# Redesigning a minibinder for ribosomal protein uL18

A tyrosine juts from a helix of uL18, a large ribosomal subunit protein from *Picrophilus torridus*. Around it lie a second tyrosine, several arginines, an aspartate and a scattering of hydrophobic side chains. This surface was the target for a 92-residue helical minibinder.

Target sequence: MKTPPVLKRRREGVTDYRKRYRLVISRETRAVIRQTRKGLIIQLVDYVPEGDHVLVTVTNKTLKKALNIDGNNIQMYYLAGYMAAKKGISLGISGAVVDTGRAIFRKGGRIAAAIKGLIDGGLEINADEDIFPDESRLNGEHLKQRLDINEIKSKIGE

Starting binder: HMKTPKEEKEFLDLMREIVGFMRKFLSKYKESDDPHEKKLFAYLVRRHARIFGEFVEEYQEQLSPEGKRELERLINEAKRLVAEVEREVAKQ

Predicted structure:
């Protein structure tokens, strides 16, 4: 069953045709976040009546191959979300609804970090701002093997 | 409201970008040897064509005569791109 298009009037106090396009194009897209035995998987998936279409997949292998980084911590989840968003934007996807499945959600946790990464990478996602890890945790100040996330984000944007 | 040349230009620029995505994905379809990638790229052409059509239906009548002519050129290109991806898919 298709999700109906967003039916907001094009003139609901906003005259930005690009914003309307972004809402319309992303109405069927889910940002799927899964924690598996083999690690993190983030996918952008369209659910349409004809069947699911996986648009983007980012895994630990994706990050290792592209950036030579590895781990199962806040920073890895954040960077995976950031990369998935950048890849989605290259396919013309500008927003998504997050689907964490049956995972237990914790404010400031790894899943929240992935969502923050998706948003920082440019996807419009509706989420309360107070759920995200603070800056010190995103910078890895609690980790033995912290990454320079700003440097890595710059490499992903290249 | 497309009552000014600037707003009309912004709308038409967006429509050109959507057609640009359709061209990009058709090209990627033809270049790929991976059936899964081909399926994705055909889907993306169709998805963007659907959204292009929704915007045409909603905004076409608000354009100046010149804007309508330009949009019609874009409509014709979008139709050609869809027809071509469907021919390519039928070769499978």
């Amino acid at each position: 069953m298709k999700t109906p298009p967003v039916l907001k009037r094009r003139r609901e106090g906003v005259t930005d045709y690009r914003k309307r396009y972004r809402l319309v194009i992303s109405r069927e897209t889910r940002a799927v976040i899964r924690q598996t035995r083999k690690g993190l998987i983030i996918q952008l998936v369209d659910y349409v009546p004809e069947g699911d279409h996986v648009l983007v997949t980012v895994t630990n292998k994706t990050l290792k191959k592209a950036l030579n980084i590895d781990g199962n911590n806040i920073q890895m989840y954040y960077l995976a979300g950031y990369m998935a968003a950048k890849k989605g934007i290259s396919l013309g996807i500008s927003g998504a609804v997050v689907d964490t499945g049956r995972a237990i959600f914790r404010k400031g946790g790894r899943i929240a970090a992935a969502i923050k990464g998706l948003i920082d990478g440019g996807l419009e996602i509706n989420a309360d701002e107070d759920i995200f890890p603070d800056e010190s945790r995103l910078n890895g100040e609690h980790l033995k093997q912290r990454l320079d996330i700003n440097e890595i984000k710059s490499k992903i944007g290249e | 409201h497309m009552k000014t040349p600037k707003e009309e230009k912004e709308f038409l620029d967006l429509m050109r970008e959507i057609v640009g995505f359709m061209r990009k994905f058709l090209s990627k379809y033809k270049e790929s040897d991976d059936p899964h990638e081909k399926k994705l790229f055909a889907y993306l052409v169709r998805r963007h064509a659907r959204i292009f059509g929704e915007f045409v239906e909603e905004y076409q009548e608000q354009l100046s005569p010149e804007g309508k002519r330009e949009l019609e050129r874009l409509i014709n290109e979008a139709k050609r791109l869809v027809a071509e991806v469907e021919r390519e898919v039928a070769k499978q």

All structures were computed, and each sequence change was judged by prediction rather than measurement.

At the start, the binder's first two helices met around that tyrosine, target Y21. Each mutant was made from the best binder so far, the working design, and compared with it.

## L40Y, R47H and F55E

On binder helix 2, L40 touched target L55, R47 bonded to target I25, T29 and D46, and F55 rested on target R20, Y21 and V24. The mutant scored far below the start. It could not be placed reliably on the target, and the blame cannot be divided among the three replacements.

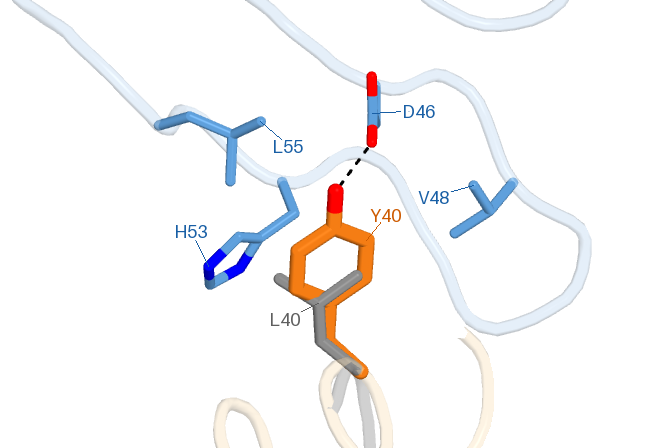
L40Y near target D46, V48, H53 and L55 (blue), with the old side chain (gray) overlaid on the new (orange). These views use one predicted model apiece and draw its polar contacts as dashes; some don't hold up in repeat predictions, and the text doesn't count them.

## H1G, M22L and K79I

Binder H1 in the opening loop, M22 in helix 1 and K79 in helix 3 all lacked lasting target contacts. Predicted binding hardly changed, and the start remained the working design. The new side chains also stayed clear of the target, which probably explains the tie.

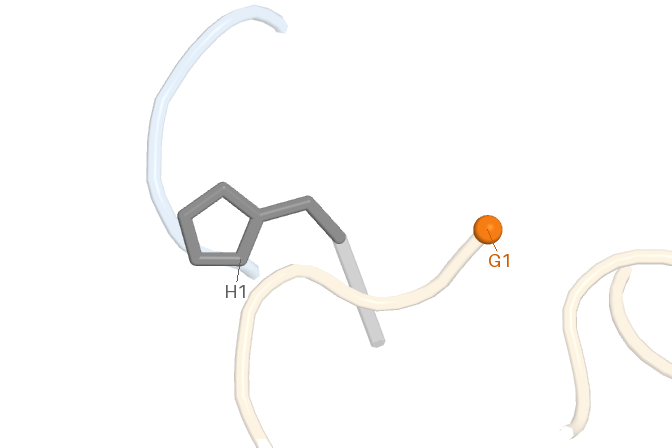
H1G with the binders overlaid and no target residue close enough to draw.

## M2E, D13E and E31N

The binder's loop residue M2 leaned on target Y17. In helix 1, D13 grazed target R18 and E31 had no partner. This mutant scored level with the working design and was set aside. E2 let go of target Y17, but binder K3 moved in, perhaps compensating.

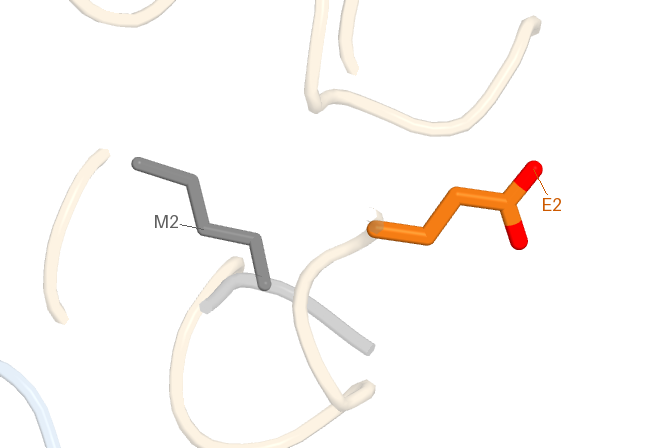
M2E with the binders overlaid and no target residue in range.

## F21K

F21, on binder helix 1, lay against target L91 and G92. With lysine there, the modelled interface improved, and F21K was carried forward. Binder K21 formed a hydrogen bond to target Y21, suggesting that a flexible polar group suited the space beside the tyrosine's hydroxyl better than a phenyl ring.

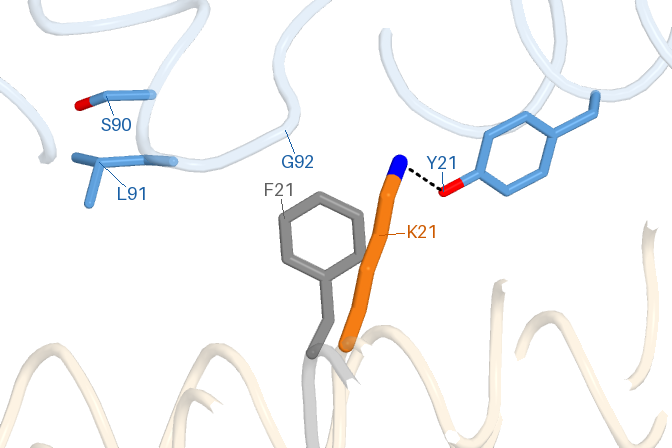
F21K beside target Y21, S90, L91 and G92.

## E10W

In the new working design, helix 1 residue E10 formed a salt bridge with target R9. The tryptophan mutant was predicted to bind worse. W10 reached target V14, but that packing apparently could not repay the loss of the bridge and of another between binder E54 and target R27.

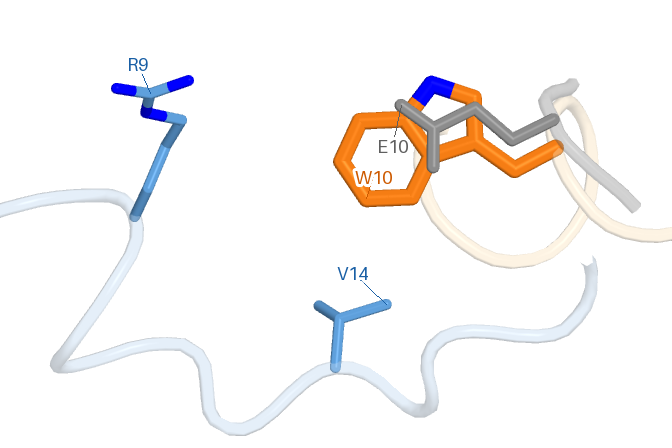
E10W with target R9 and V14.

## L40I, Y43L and Y59H

Along helix 2, L40 touched target L55 and L91, while Y59 touched target Y17. Y43 hydrogen-bonded to target D46 and lay against H53 and L55 beside it. The modelled interface deteriorated. Although the binder shifted, I40 and H59 kept their partners. L43 lost the hydrogen bond and target L55, a plausible cause that was not tested alone.

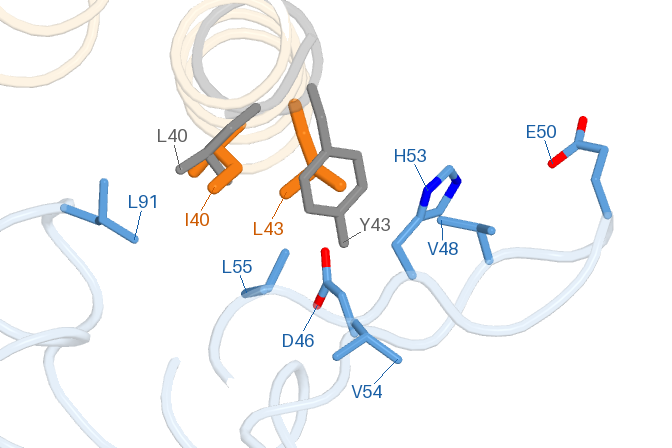
Y43L and L40I among target D46, H53, L55 and L91.

## E54W

E54 on helix 2 paired with target R27. Replacing it was predicted to diminish binding. W54 spread over target V24 and the target's first four residues, but the salt bridge vanished, as did the one from binder E58 to target R20. Contact with a possibly mobile chain end seems a poor trade for paired charges.

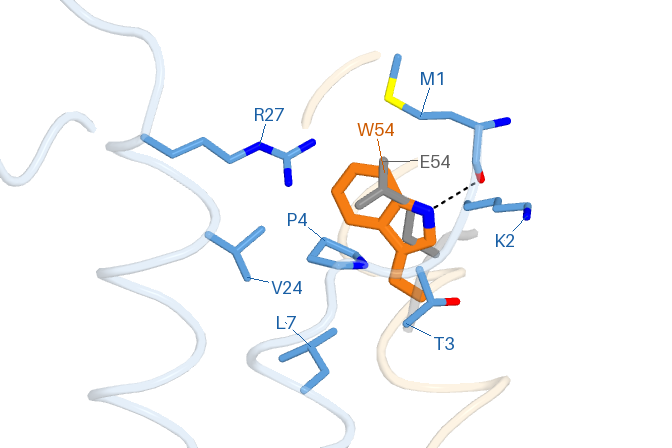
E54W with target M1 through P4, V24 and R27.

## K3M, H48Q and E61D

Binder K3, in the opening loop, skimmed target G13. On helix 2, H48 rested on target I25 and E61 had no stable contact. The mutant scored above the working design, and all three replacements were kept. M3 took over target Y17 from binder M2, Q48 hydrogen-bonded to target Y21, and D61 stayed unengaged. Either new contact could account for the gain.

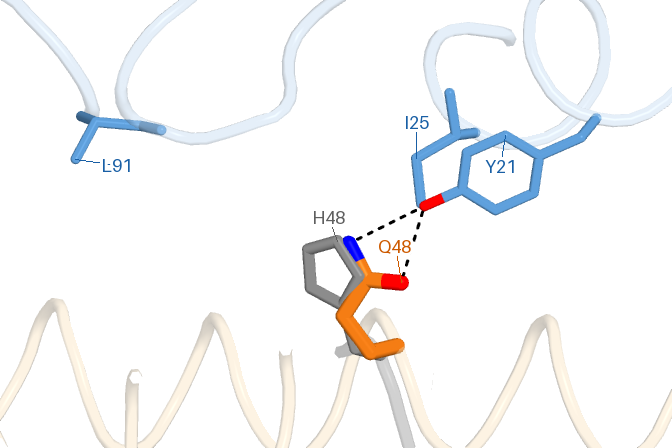
H48Q near target Y21, I25 and L91.

## E7G, I18Y and E54D

On helix 1, E7 brushed target V14, T15 and Y17, and I18 sat against target Y21. On helix 2, E54 bridged to target R27. Predicted binding fell steeply. The binder shifted, Y18 found no steady partner, D54 made no bridge, and binder L14 left both target tyrosines. Crowding by the ring, the shorter acid or a helix loosened by glycine could each have contributed.

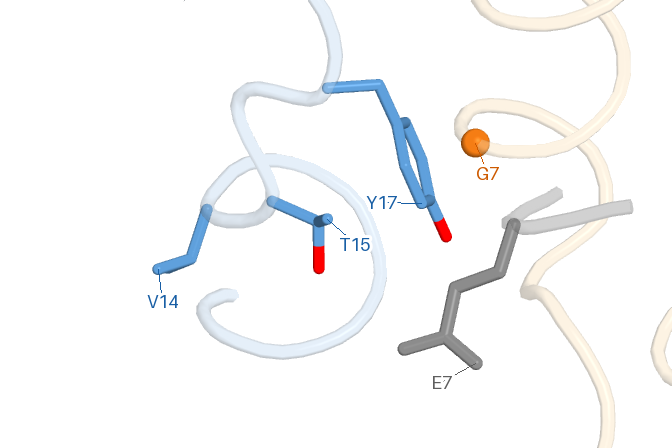
E7G near target V14, T15 and Y17.

## D13E

This time D13, at the fringe of target R18, was replaced alone. The modelled interface was about as good as before, and the working design stood. Despite its extra reach, E13 still only grazed the arginine from helix 1, so length seemed to matter little.

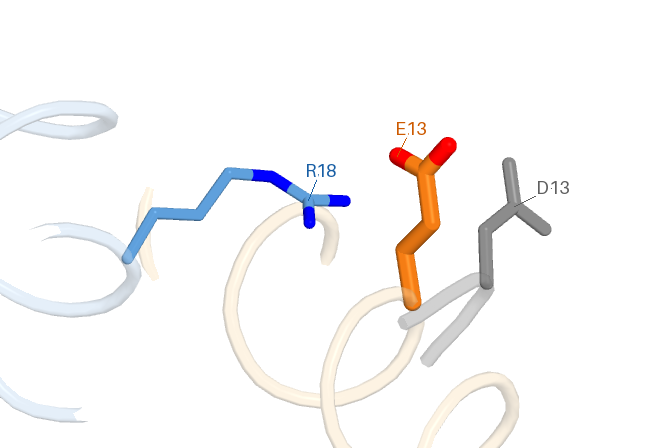
D13E beside target R18.

## I18V

I18 on helix 1 pressed against target Y21. Trimming it to valine left predicted binding essentially unchanged, and isoleucine stayed. V18 still reached the ring, so a smaller branched side chain apparently sufficed. Binder K21 lost its hydrogen bond to target Y21 at no evident cost.

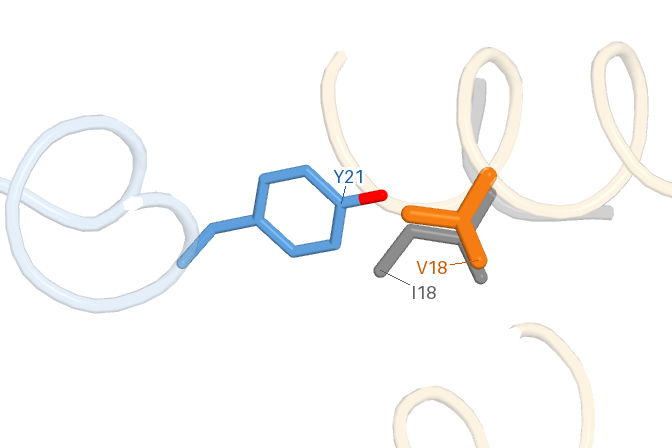
I18V beside target Y21.

## L44F, R47N and E58W

On helix 2, L44 touched target L91, R47 held target I25 and D46, and E58 paired with target R20. The mutant scored below the working design. F44 added target L55 and W58 lay across the target's N-terminus, but N47 and W58 could form no salt bridges. Those losses may have outweighed the extra packing.

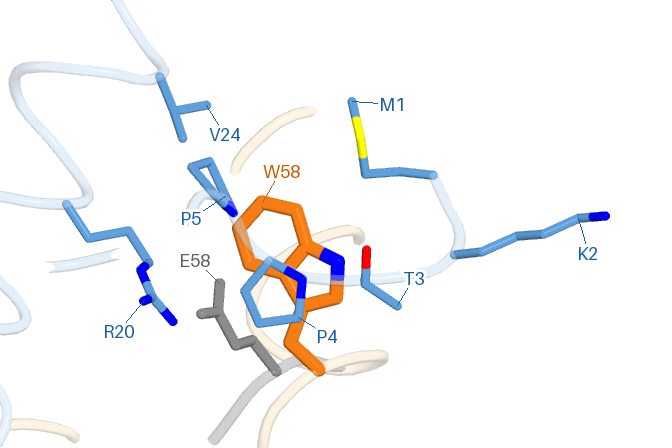
E58W with target M1 through P5, R20 and V24.

## Y59E

Y59, late in helix 2, lay against target Y17. Glutamate there was predicted to bind worse, even though it kept that contact, hydrogen-bonded to the tyrosine and bridged to target R20. These contacts do not explain the drop, though lost packing elsewhere, on target V24 and I25, may have mattered.

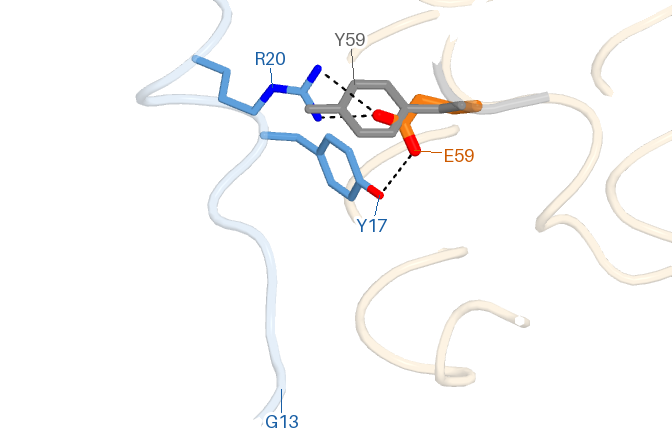
Y59E with target G13, Y17 and R20.

## F25I, F55I and E58Q

F25 on helix 1 covered target L91. On helix 2, F55 spanned target R20, Y21 and V24, and E58 paired with the same arginine. The modelled interface deteriorated sharply. I25 scarcely reached the leucine, I55 lost the arginine, and Q58 made no salt bridge. Smaller side chains and a missing charge probably acted together.

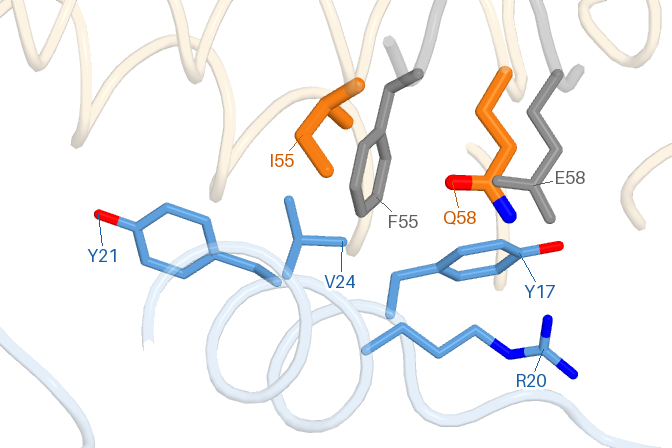
F55I and E58Q facing target Y17, R20, Y21 and V24.

## E58R

This replacement reversed the charge of E58, the helix 2 partner of target R20. It was predicted to diminish binding. R58 put one positive charge beside another, so an attraction likely became a repulsion.

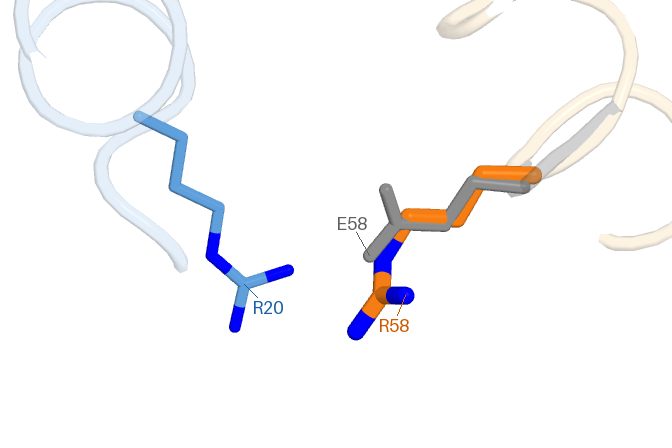
E58R beside target R20.

## E7S

E7, early in helix 1, made only glancing contact with target V14, T15 and Y17. Serine was predicted to boost binding and joined the working design. S7 merely brushed target Y17, and binder K21 lost its hydrogen bond, so the contacts offer no clear reason.

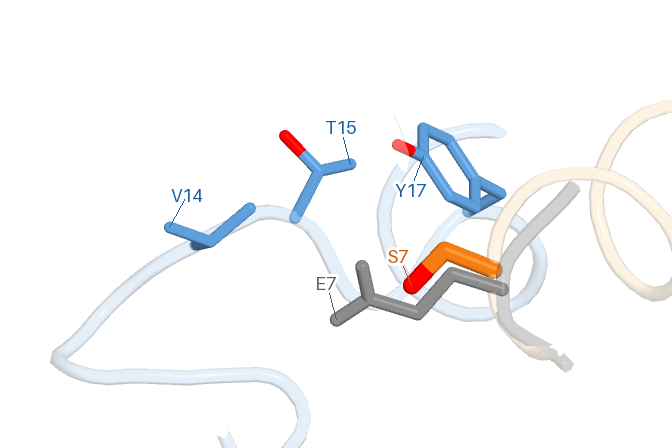
E7S near target V14, T15 and Y17.

## L14W, R47S and R50H

L14 on helix 1 nestled among target Y17, R18 and Y21. On helix 2, R47 engaged target I25, D46 and L91, while R50 grazed target E50. The mutant scored far below the working design and had no dependable placement on the target. An oversized tryptophan and a lost salt bridge are both reasonable suspects.

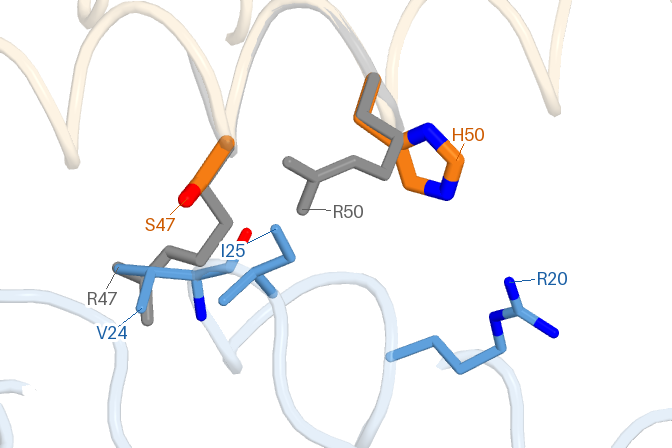
R47S and R50H with the binders overlaid, near target R20, V24 and I25.

## Q48F, E58Q and Y59W

On helix 2, Q48 hydrogen-bonded to target Y21 and E58 bridged to target R20. Y59 touched target Y17 and hydrogen-bonded to that arginine. The mutant was predicted to bind worse. F48 met target G92 and W59 preserved the packing, but all three polar links disappeared, which may explain the decline.

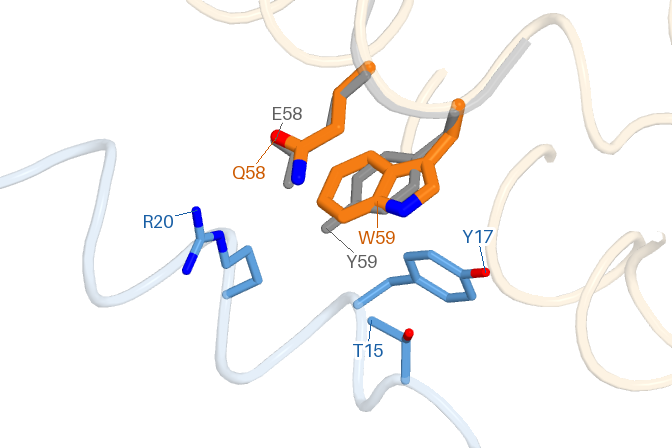
Y59W and E58Q with target T15, Y17 and R20.

## R47K

R47, midway along helix 2, rested on target I25, paired with target D46 and hydrogen-bonded to the backbone of target L91. The modelled interface improved with lysine, which was kept. K47 retained the packing and salt bridge but bonded to the backbone of target I25, and binder K21 regained its bond to target Y21. Arginine had made that backbone bond in earlier models, so the advantage may lie in the fit of lysine's smaller tip.

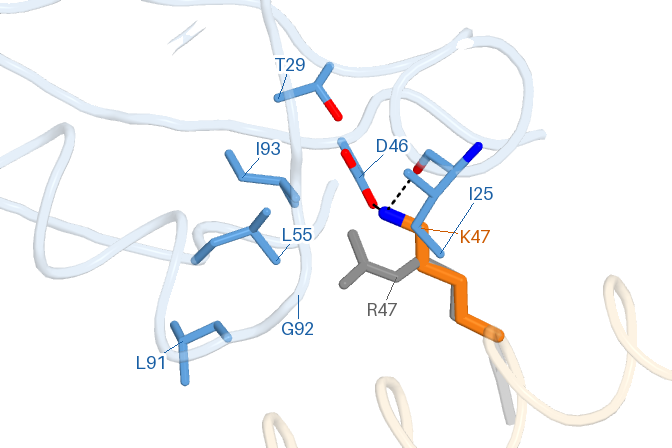
R47K among target I25, T29, D46, L55 and L91.

## The resulting design

The best design carried K3M, E7S, F21K, R47K, H48Q and E61D. It scored far above the start, and its interface was predicted with confidence.

Final binder: HMMTPKSEKEFLDLMREIVGKMRKFLSKYKESDDPHEKKLFAYLVRKQARIFGEFVEEYQDQLSPEGKRELERLINEAKRLVAEVEREVAKQ

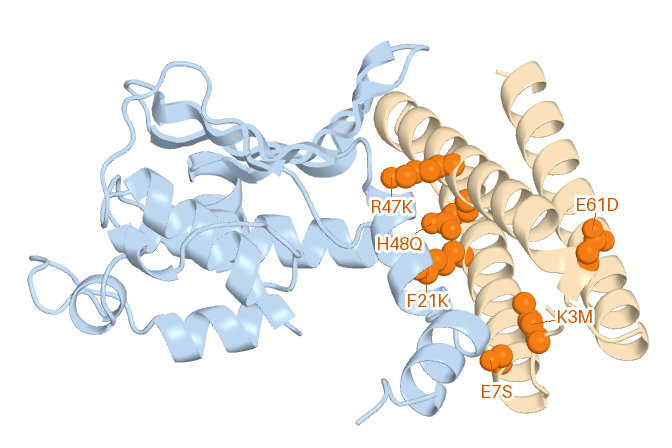
The final complex, with the target pale blue, the binder pale orange and the replaced side chains as orange spheres.

## What this target wants from a binder

The predictions favor hydrophobic cover for the target's two tyrosines. Binder M3, F11, L14 and Y59 surrounded target Y17, while binder L14, I18, I51 and F55 met target Y21, with valine tolerated at position 18. Polar K21 and Q48 on the binder offered hydrogen bonds to target Y21, although the lysine's bond came and went and glutamine was never tested alone. Further along, binder F25 and L44 covered target L91, and binder L40 and Y43 covered target L55.

Around this packing, the models favor complementary charges: glutamates at binder positions 17, 54 and 58 facing target R18, R27 and R20, respectively. Target D46 was best served by lysine at binder position 47, together with the hydroxyl of binder Y43. At binder position 7, serine was preferred to glutamate, for unclear reasons.

The predictions argue against tryptophan in place of the binder's acids at 10 and 54, a positive charge at 58, and glutamate at 59. Mutants that removed the charge at 47 or the rings at 25, 43 or 55 also fared poorly, though always alongside other replacements. Bulky side chains that reached the target's N-terminus added contacts without improving predicted binding.